Student: The target is pyridoxamine 5'-phosphate oxidase from Heliobacterium: MKEAIEFLNAHKTGCFATVENGKPRVRPWAFMLEDGGKFWFCTANNKDVYRQLKENPHMEFTSWEVFTIFRISGEVKFSQDIEMKKKILEENPGLKSLYGANDPVFEIFYLEHGNISFAGKTYEF

The starting minibinder is: GRVMSEYNRELFEELREEFPDVDFEQLFVLLAEYYDIDGDVGAFTEEEIEEFVEMLEEVQEYLEANR

The predicted pose of the binder on its target:
């Protein structure tokens, strides 16, 4: 699991899958950070991804590098934790010019339980 | 347009050389999601390019502060 998290932190960009009316939706996406066994992402509450996740919290994110594939999946939960919003912005400084921690549109969500596939191994968490 | 697309690509290549330690892919994805862009860098407006440069500078400052 430690090596999988290290890979994810080194390769934060990938593809993010959601469900809309029983159909798959996918787009390029960025992972934010892992903290205390939670895997954090963000969006805005005026985006299709937000609506899709509120209607169906199942997701999958994949990233890769030449010879290595990472996957994580599970059901997301949204959070209003202002300190975590600040931490996400601090650790992903490109976001600071787009969102403030107190912006009402800025939403953060996380996986606490799910599955990771990395380097031929599978982890349930 | 299409001519704008070529200039944008050349600009981003020059920016990669100027900011070699910044994760351009992450910033591009964040910007594209923020502006609902469903295209490559060639489709970015001047406003969106200016925002991307601001993101690059913010990340560069962070990296320098944490050296």
């Amino acid at each position: 699991m430690k090596e999988a998290i290290e890979f994810l932190n080194a390769h934060k960009t990938g593809c993010f899958a959601t469900v809309e009316n029983g159909k798959p939706r996918v787009r390029p996406w960025a992972f934010m950070l892992e903290d205390g066994g939670k895997f954090w992402f963000c969006t805005a509450n005026n985006k299709d991804v937000y609506r899709q996740l509120k209607e169906n919290p199942h997701m999958e994110f994949t990233s890769w590098e030449v010879f290595t594939i990472f996957r994580i999946s599970g059901e997301v939960k949204f959070s209003q934790d202002i300190e975590m919003k600040k931490k996400i912005l601090e650790e992903n400084p490109g976001l600071k010019s787009l969102y403030g921690a107190n912006d009402p549109v800025f939403e953060i969500f996380y996986l606490e339980h799910g599955n990771i596939s990395f380097a031929g191994k599978t982890y349930e968490f | 347009g299409r001519v704008m697309s070529e200039y944008n690509r050349e600009l981003f290549e020059e920016l990669r050389e100027e900011f070699p330690d910044v994760d351009f892919e992450q910033l591009f994805v964040l910007l594209a999601e923020y502006y609902d862009i469903d295209g490559d860098v060639g489709a970015f407006t001047e406003e969106e390019i200016e925002e991307f440069v601001e993101m690059l500078e913010e990340v560069q400052e962070y990296l320098e502060a944490n050296r």

Tutor: All the structures and binding outcomes here are computed, not measured.

Student: Binder Val29 rests against target Thr13, Pro28 and Trp29, while binder Leu31 grazes target Leu98. What does V29D+L31F do to binding?

Tutor: Predicted binding becomes much weaker, with no reliable pose, so the start remains the working design. Burying a charge at 29 is a plausible cause, though the phenylalanine may contribute.

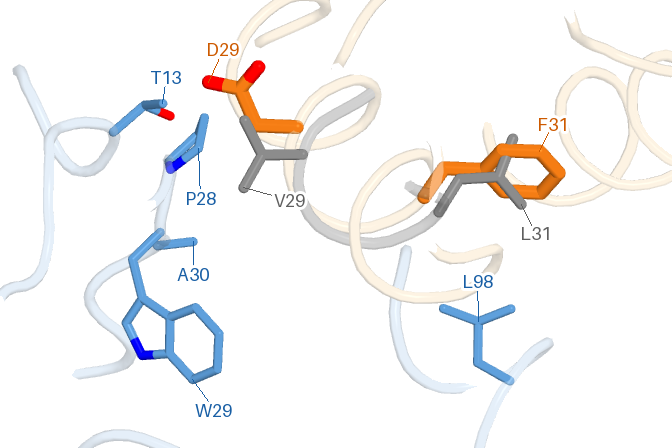
V29D+L31F laid onto the earlier pose, with old side chains gray, new ones orange, and target Thr13, Pro28, Trp29 and Leu98 blue. Here and below, any dashes link polar atoms that lie close in one sampled model; some don't hold up in repeat predictions, and the text doesn't count them.

Student: Binder Glu25 lies against target Thr13, and binder Glu58 against target Pro93. Is E25A+E58D stronger or weaker than the working design?

Tutor: Stronger, by prediction, and it becomes the working design. Both shorter side chains only brush the target. Binder Glu54 now meets target Ser97, while binder Gln26 loses its hydrogen bond to target Asn92. These contacts don't readily explain the gain.

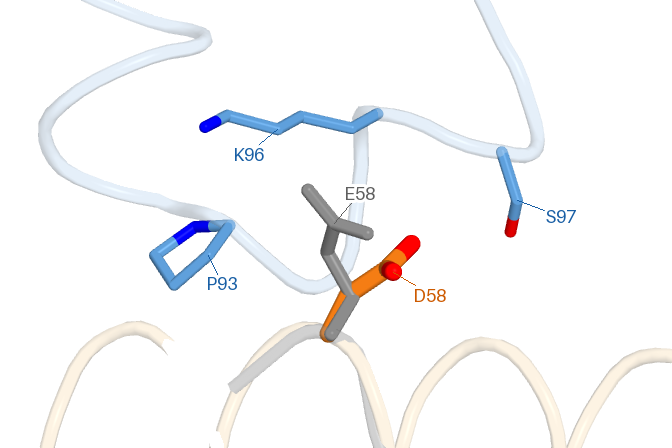
E58D beside target Pro93, Lys96 and Ser97.

Student: Binder Gln26 now skims the target around Lys12 and Asn92, and binder Leu30 touches target Leu95. Binder Glu33 contacts target Trp29 and hydrogen-bonds to Thr43 and, through backbone, Lys47. Does Q26M+L30F+E33K damage the interface?

Tutor: Yes, predicted binding suffers. Met26 contacts target Lys12 and Ala30, and Phe30 reaches further across the target, but Lys33 loses the Thr43 bond. The ring may fit poorly, or the positive charge may sit badly near target Lys47.

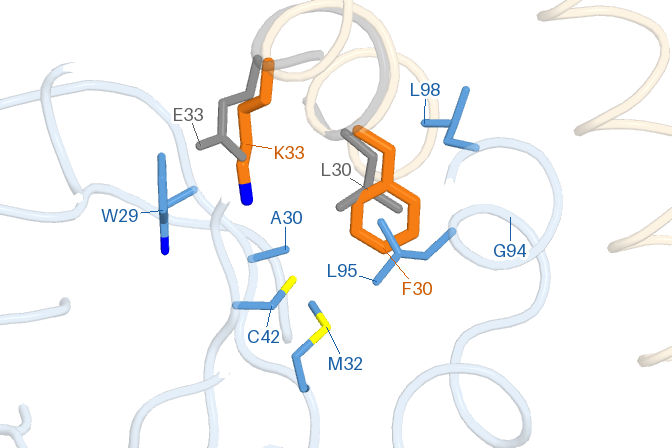
L30F+E33K with target Trp29, Ala30, Met32 and Leu95.

Student: Would Q26K+E33N, replacing that same skimming glutamine and the glutamate bonded to target Thr43, disrupt binding?

Tutor: Yes, modelled binding weakens. Binder Lys26 hydrogen-bonds to target Asn92 but sits near target Lys12, and binder Asn33 lacks the Thr43 bond. Repulsion between the lysines is plausible, though neither replacement is isolated.

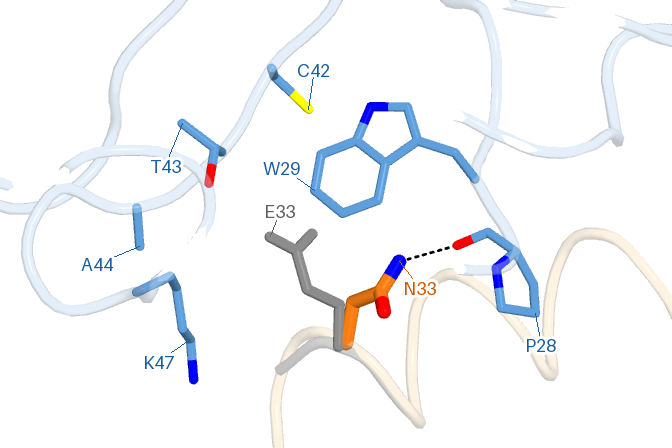
E33N with target Trp29, Thr43 and Lys47.

Student: Binder Val59 rests on target Pro93. Would E33N+V59E, again changing the partner of target Thr43, outcompete the working design?

Tutor: No, it is predicted to lose heavily, and no dependable pose emerges to show why. Another acid on the binder's already acidic third helix might be costly in this combination.

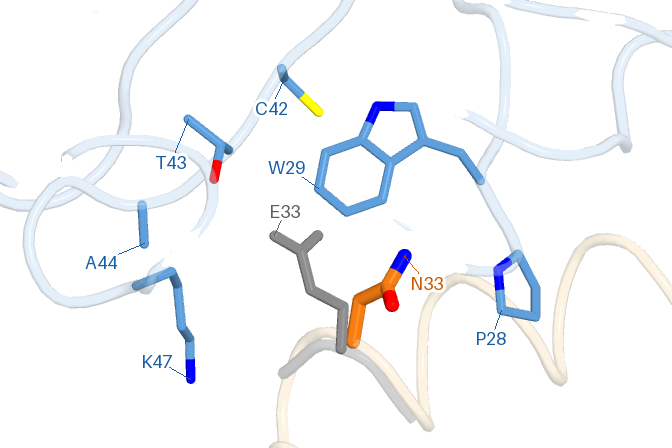
E33N near target Pro28, Trp29, Thr43 and Lys47.

Student: Binder Gln26 lightly touches target Lys12, and binder Glu54 leans on target Ser97. What consequence does Q26K+E54S have?

Tutor: Computed binding becomes weaker. Ser54 hardly reaches target Ser97, and Lys26 again bonds to target Asn92 while approaching Lys12. Two losing designs now share that pairing of like charges, which supports repulsion as a cause.

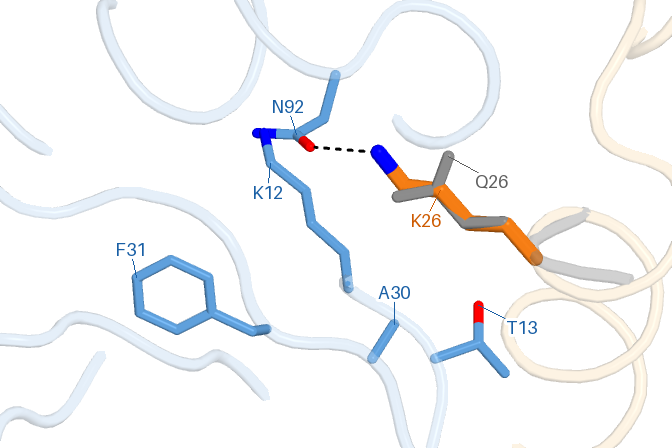
Q26K with target Lys12, Thr13 and Asn92.

Student: Is Q26D+L31K a stronger or weaker binder? It replaces the light contacts with target Lys12 and Leu98.

Tutor: Far weaker in the prediction, with no trustworthy pose. An acid at 26 is thus no simple remedy, although placing a charge at the formerly hydrophobic position 31 could also unsettle the binder's own packing.

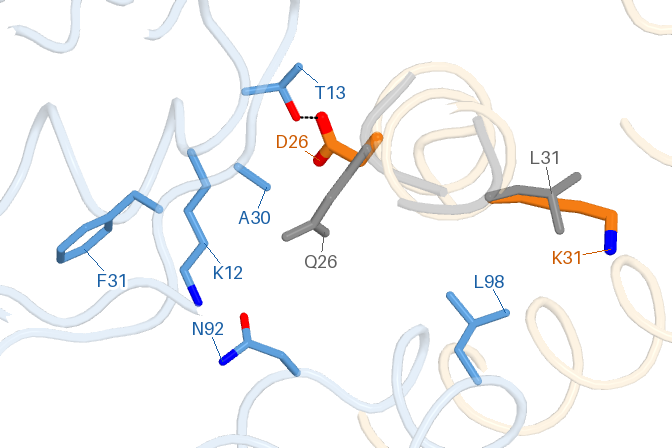
Q26D+L31K with target Lys12, Asn92 and Leu98.

Student: Binder Tyr34 lies against target Leu98 and Tyr99, with a backbone hydrogen bond to Lys47. Binder Glu51 bonds to target Ser97 and touches Leu98. Can you tell me whether Y34R+E51K harms the interface?

Tutor: Yes, binding is expected to suffer. Arg34 and Lys51 keep the packing partners and bond to the target backbone at Leu98 and Ser97 respectively, but position 34 loses its Lys47 bond. This hydrophobic patch may prefer an aromatic ring to positive charges.

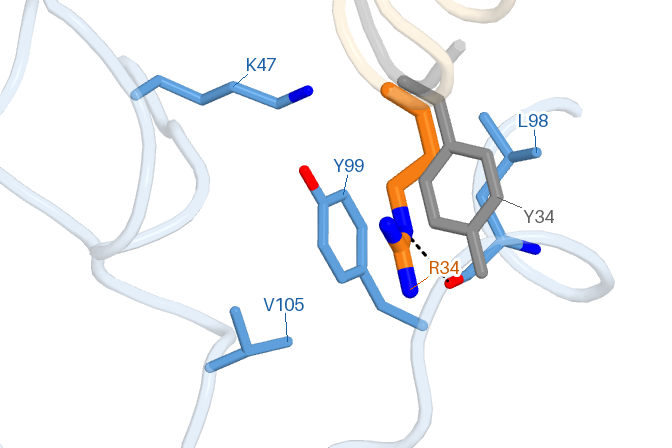
Y34R with target Lys47, Leu98 and Tyr99.

Student: Would E33Y+V59Y disrupt binding, given that binder Glu33 meets target Trp29, Thr43 and Lys47, and binder Val59 meets target Pro93?

Tutor: Yes, predicted binding drops. Tyr33 keeps the hydrogen bonds and adds packing that extends to target Val49, while Tyr59 stays on Pro93. Binder Glu51 and Glu54 lose their hold on target Ser97, but the contacts give no clear explanation.

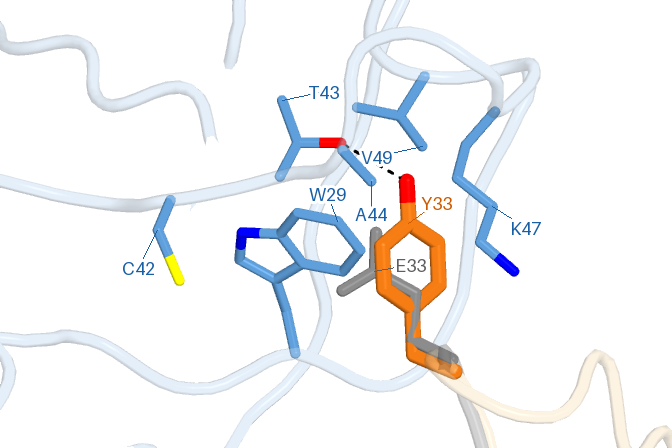
E33Y with target Trp29, Thr43, Lys47 and Val49.

Student: Binder Glu51 bonds to target Ser97, binder Asp58 brushes target Pro93, Lys96 and Ser97, and binder Val59 sits on that proline. Would E51T+D58E+V59E outcompete the working design?

Tutor: Yes, the prediction suggests so, and all three are carried forward. Thr51 makes little contact, Glu58 lies against target Pro93 and Lys96, and Glu59 hydrogen-bonds to the backbone of target Gly94. Binder Gln26 gains bonds to target Thr13 and Asn92. Longer reach may help, and since V59E also appears in a heavy loser, its companions seem to matter.

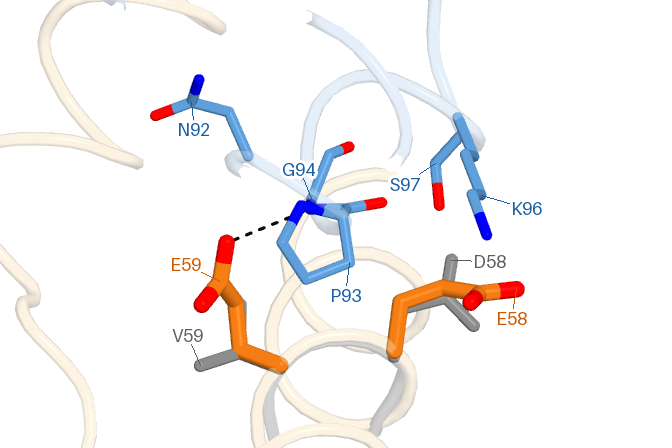
D58E+V59E with target Pro93, Gly94 and Lys96.

Student: Binder Met55 nestles against target Gly94 and Leu98, with a backbone bond to Ser97. Binder Glu54 grazes that serine, and binder Glu58 touches target Pro93 and Lys96. How does E54M+M55W+E58N affect binding?

Tutor: It becomes much weaker in the model, which finds no convincing pose. Tryptophan may not fit where flexible methionine does, though the other replacements could share the blame.

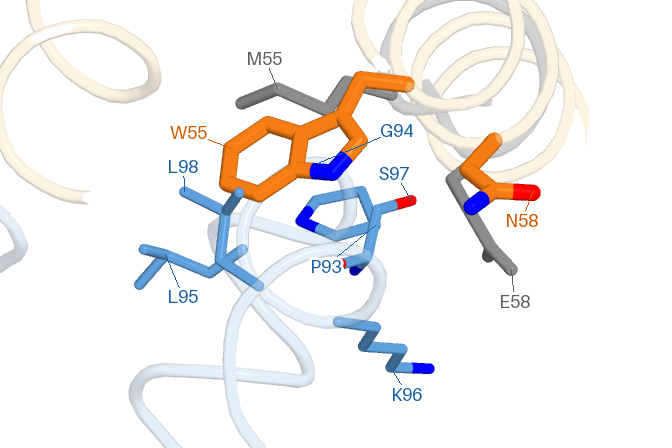
M55W+E58N laid onto the earlier pose, with target Pro93, Gly94, Lys96 and Leu98.

Student: Is M55F+E58V stronger or weaker? It changes the same methionine on target Leu98 and glutamate on target Pro93.

Tutor: Much weaker, as computed, and again without a settled pose. A rigid ring at 55 may be unsuitable, and valine at 58 is also a relatively poor helix former.

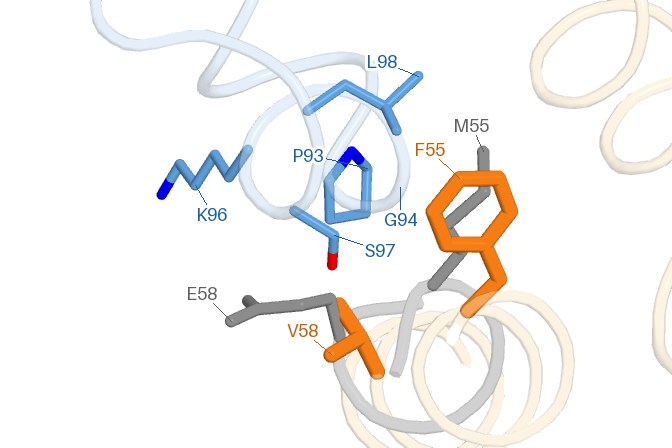
M55F+E58V with target Pro93, Gly94, Lys96 and Leu98.

Student: Binder Glu59 and Tyr62 both touch target Pro93, and the glutamate bonds to target Gly94. Does E59A+Y62S damage the interface?

Tutor: No, predicted binding holds, and the working design stays as it is. Both smaller residues still reach Pro93. The Gly94 bond goes, while binder Leu27 and Leu30 gain contacts with target Gly94 and Met32 respectively. The bond and the ring seem dispensable, perhaps because other contacts compensate.

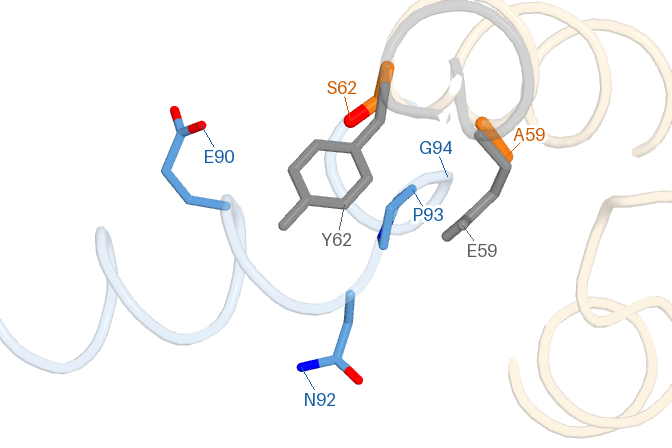
E59A+Y62S with target Pro93 and Gly94.

Student: Binder Gln26 bonds to target Thr13 and Asn92, binder Leu30 touches target Ala30 and Leu95, and binder Glu33 bonds to target Thr43 and Lys47. Would Q26M+L30Y+E33Q disrupt binding?

Tutor: Yes, severely, according to the prediction. Met26 rests on target Thr13, Gln33 rests on target Trp29, and Tyr30 adds target Met32, but all those hydrogen bonds vanish. Extra bulk probably cannot make up for losing them together.

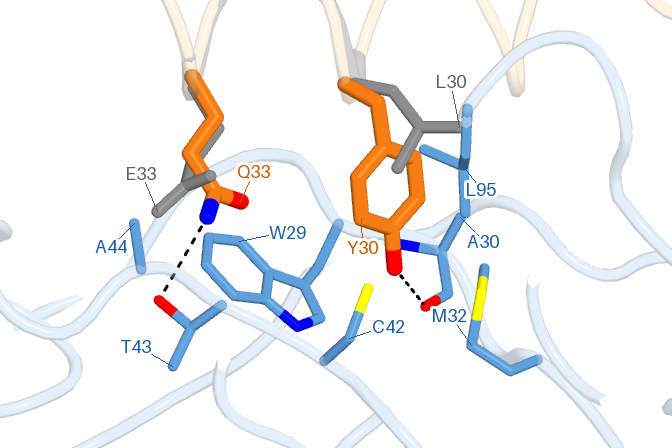
L30Y+E33Q with target Trp29, Met32, Thr43 and Leu95.

Student: Binder Leu31 just reaches target Leu98, while binder Met55 engages target Gly94, Ser97 and Leu98. Would L31F+M55L outcompete the working design?

Tutor: No, it is expected to lose by a wide margin. Phe31 still hardly touches the target. Leu55 contacts Ser97 and Leu98 but gives up Gly94 and the backbone bond. Methionine's slender shape may matter, although L31F has now featured in two large losses.

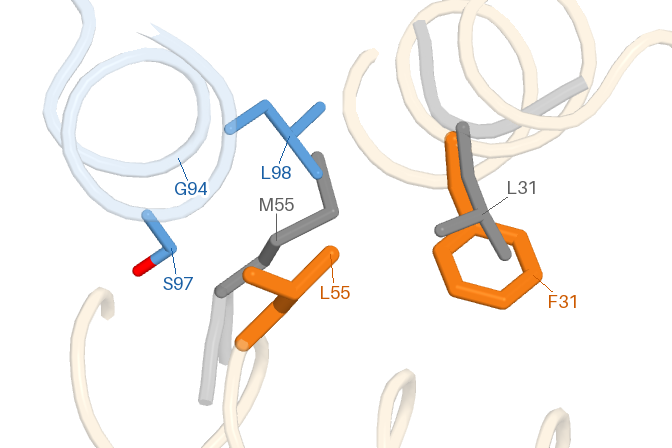
L31F+M55L with target Gly94, Ser97 and Leu98.

Student: Binder Arg9 has no lasting target contact, and binder Glu58 lies against target Pro93 and Lys96. What follows from R9Y+E58L?

Tutor: Predicted binding becomes stronger, making this the working design. Leu58 keeps the same partners, and Tyr9 has no steady contact either. Leucine may better suit the proline ring and lysine's hydrocarbon stem, and it favors helices, but an indirect effect of Tyr9 is possible.

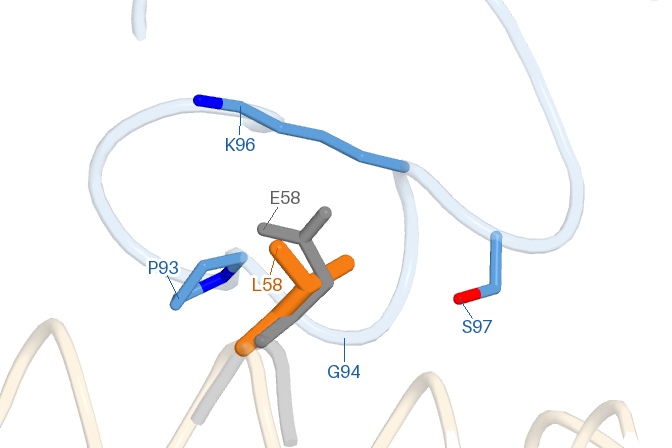
E58L with target Pro93 and Lys96.

Student: Binder Glu33 still meets target Trp29, Thr43 and Lys47, and binder Glu54 brushes target Ser97. Is E33N+E54S stronger or weaker?

Tutor: Neither; it is modelled about on par and isn't adopted. Asn33 retains only Trp29, while Ser54 hydrogen-bonds to Ser97. That bond may offset the losses, or the bonds at 33 may simply be unnecessary in this design.

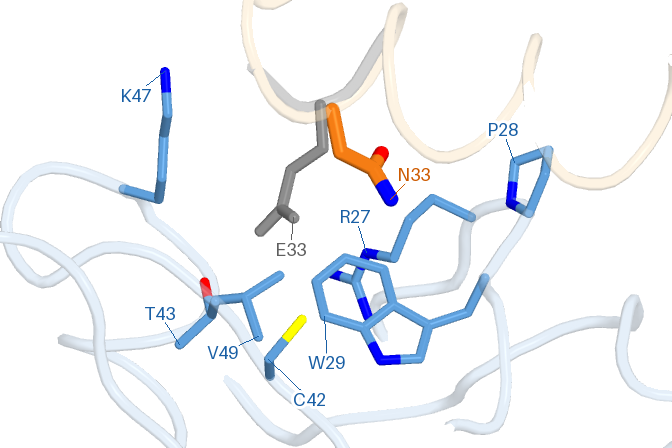
E33N among target Trp29, Thr43, Lys47 and Val49.

Student: Binder Val29 sits against target Pro28 and Trp29, and binder Leu58 against target Pro93 and Lys96. Does V29F+L58M hurt the interface?

Tutor: Yes, computed binding suffers greatly. Phe29 adds target Thr13, Met58 keeps its partners, and binder Glu33 loses its packing against target Thr43. Those changes hardly explain so large a drop, but the ring may crowd a site sized for valine.

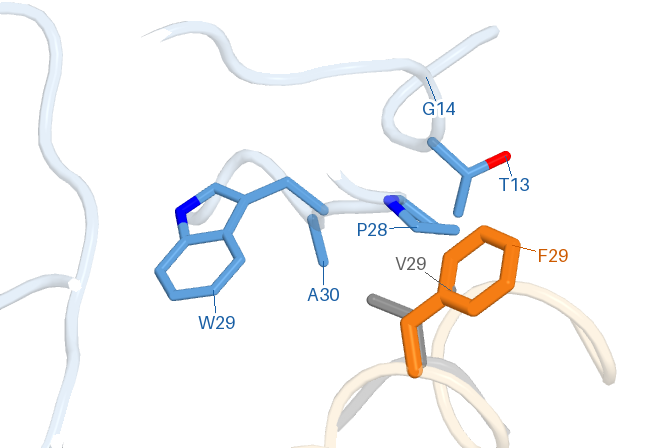
V29F with target Thr13, Pro28 and Trp29.

Student: Would L30Y+L58A disrupt binding? The first leucine touches target Ala30 and Leu95, the second target Pro93 and Lys96.

Tutor: Yes, binding is predicted to weaken. Tyr30 adds target Met32 and bonds to target Asn92, while binder Gln26 loses its bonds to Asn92 and Thr13. Ala58 no longer reaches Lys96. The ring may displace the glutamine, and alanine may cover too little surface.

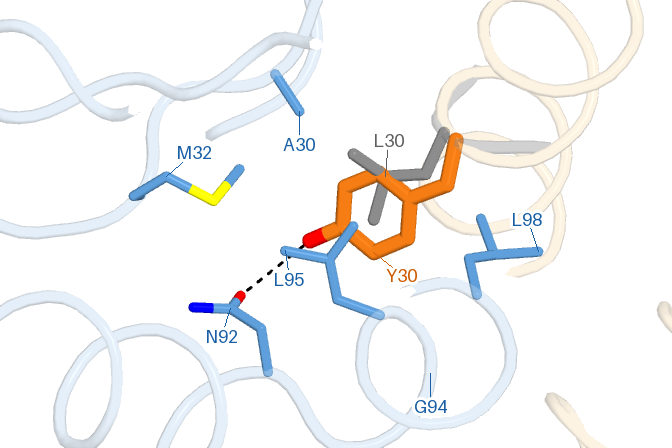
L30Y with target Ala30, Met32, Asn92 and Leu95.

Student: Which design is best overall?

Tutor: The one carrying R9Y+E25A+E51T+E58L+V59E, predicted to bind far better than the start, with a confidently modelled interface: GRVMSEYNYELFEELREEFPDVDFAQLFVLLAEYYDIDGDVGAFTEEEIETFVEMLELEQEYLEANR

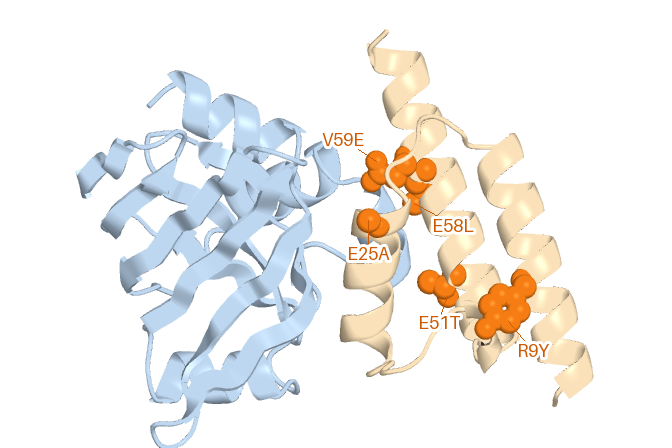
The final complex, with the target pale blue, the binder pale orange and side chains that differ from the start as orange spheres.

Student: What does this target want from a binder?

Tutor: The predictions favor two helices presenting modestly sized hydrophobic side chains bordered by polar ones, although the replacements come in groups, so preferences at single positions are inferences.

On the binder's second helix, they favor valine at 29 against target Pro28 and Trp29, leucine at 30 against target Ala30 and Leu95, and tyrosine at 34 against target Leu98 and Tyr99. Around these, binder Ala25 touches target Thr13, neutral binder Gln26 bonds to target Thr13 and Asn92, and binder Asp36, in the following loop, forms a salt bridge with target Lys47. Binder Glu33 bonds to target Thr43, though asparagine is tolerated alongside E54S.

On the third helix, they favor flexible methionine at 55 against target Gly94 and Leu98, and leucine at 58 against target Pro93 and Lys96. Binder Glu59 and Tyr62 also cover that proline, but can shrink together at little predicted cost.

The predictions argue against aromatic rings at binder positions 29, 30, 31 and 55, charges at 26, 29 and 31, and positive charges at 34 and 51 together. Extra contacts alone are a poor guide, since several bulkier side chains touch more of the target in designs predicted to bind less well.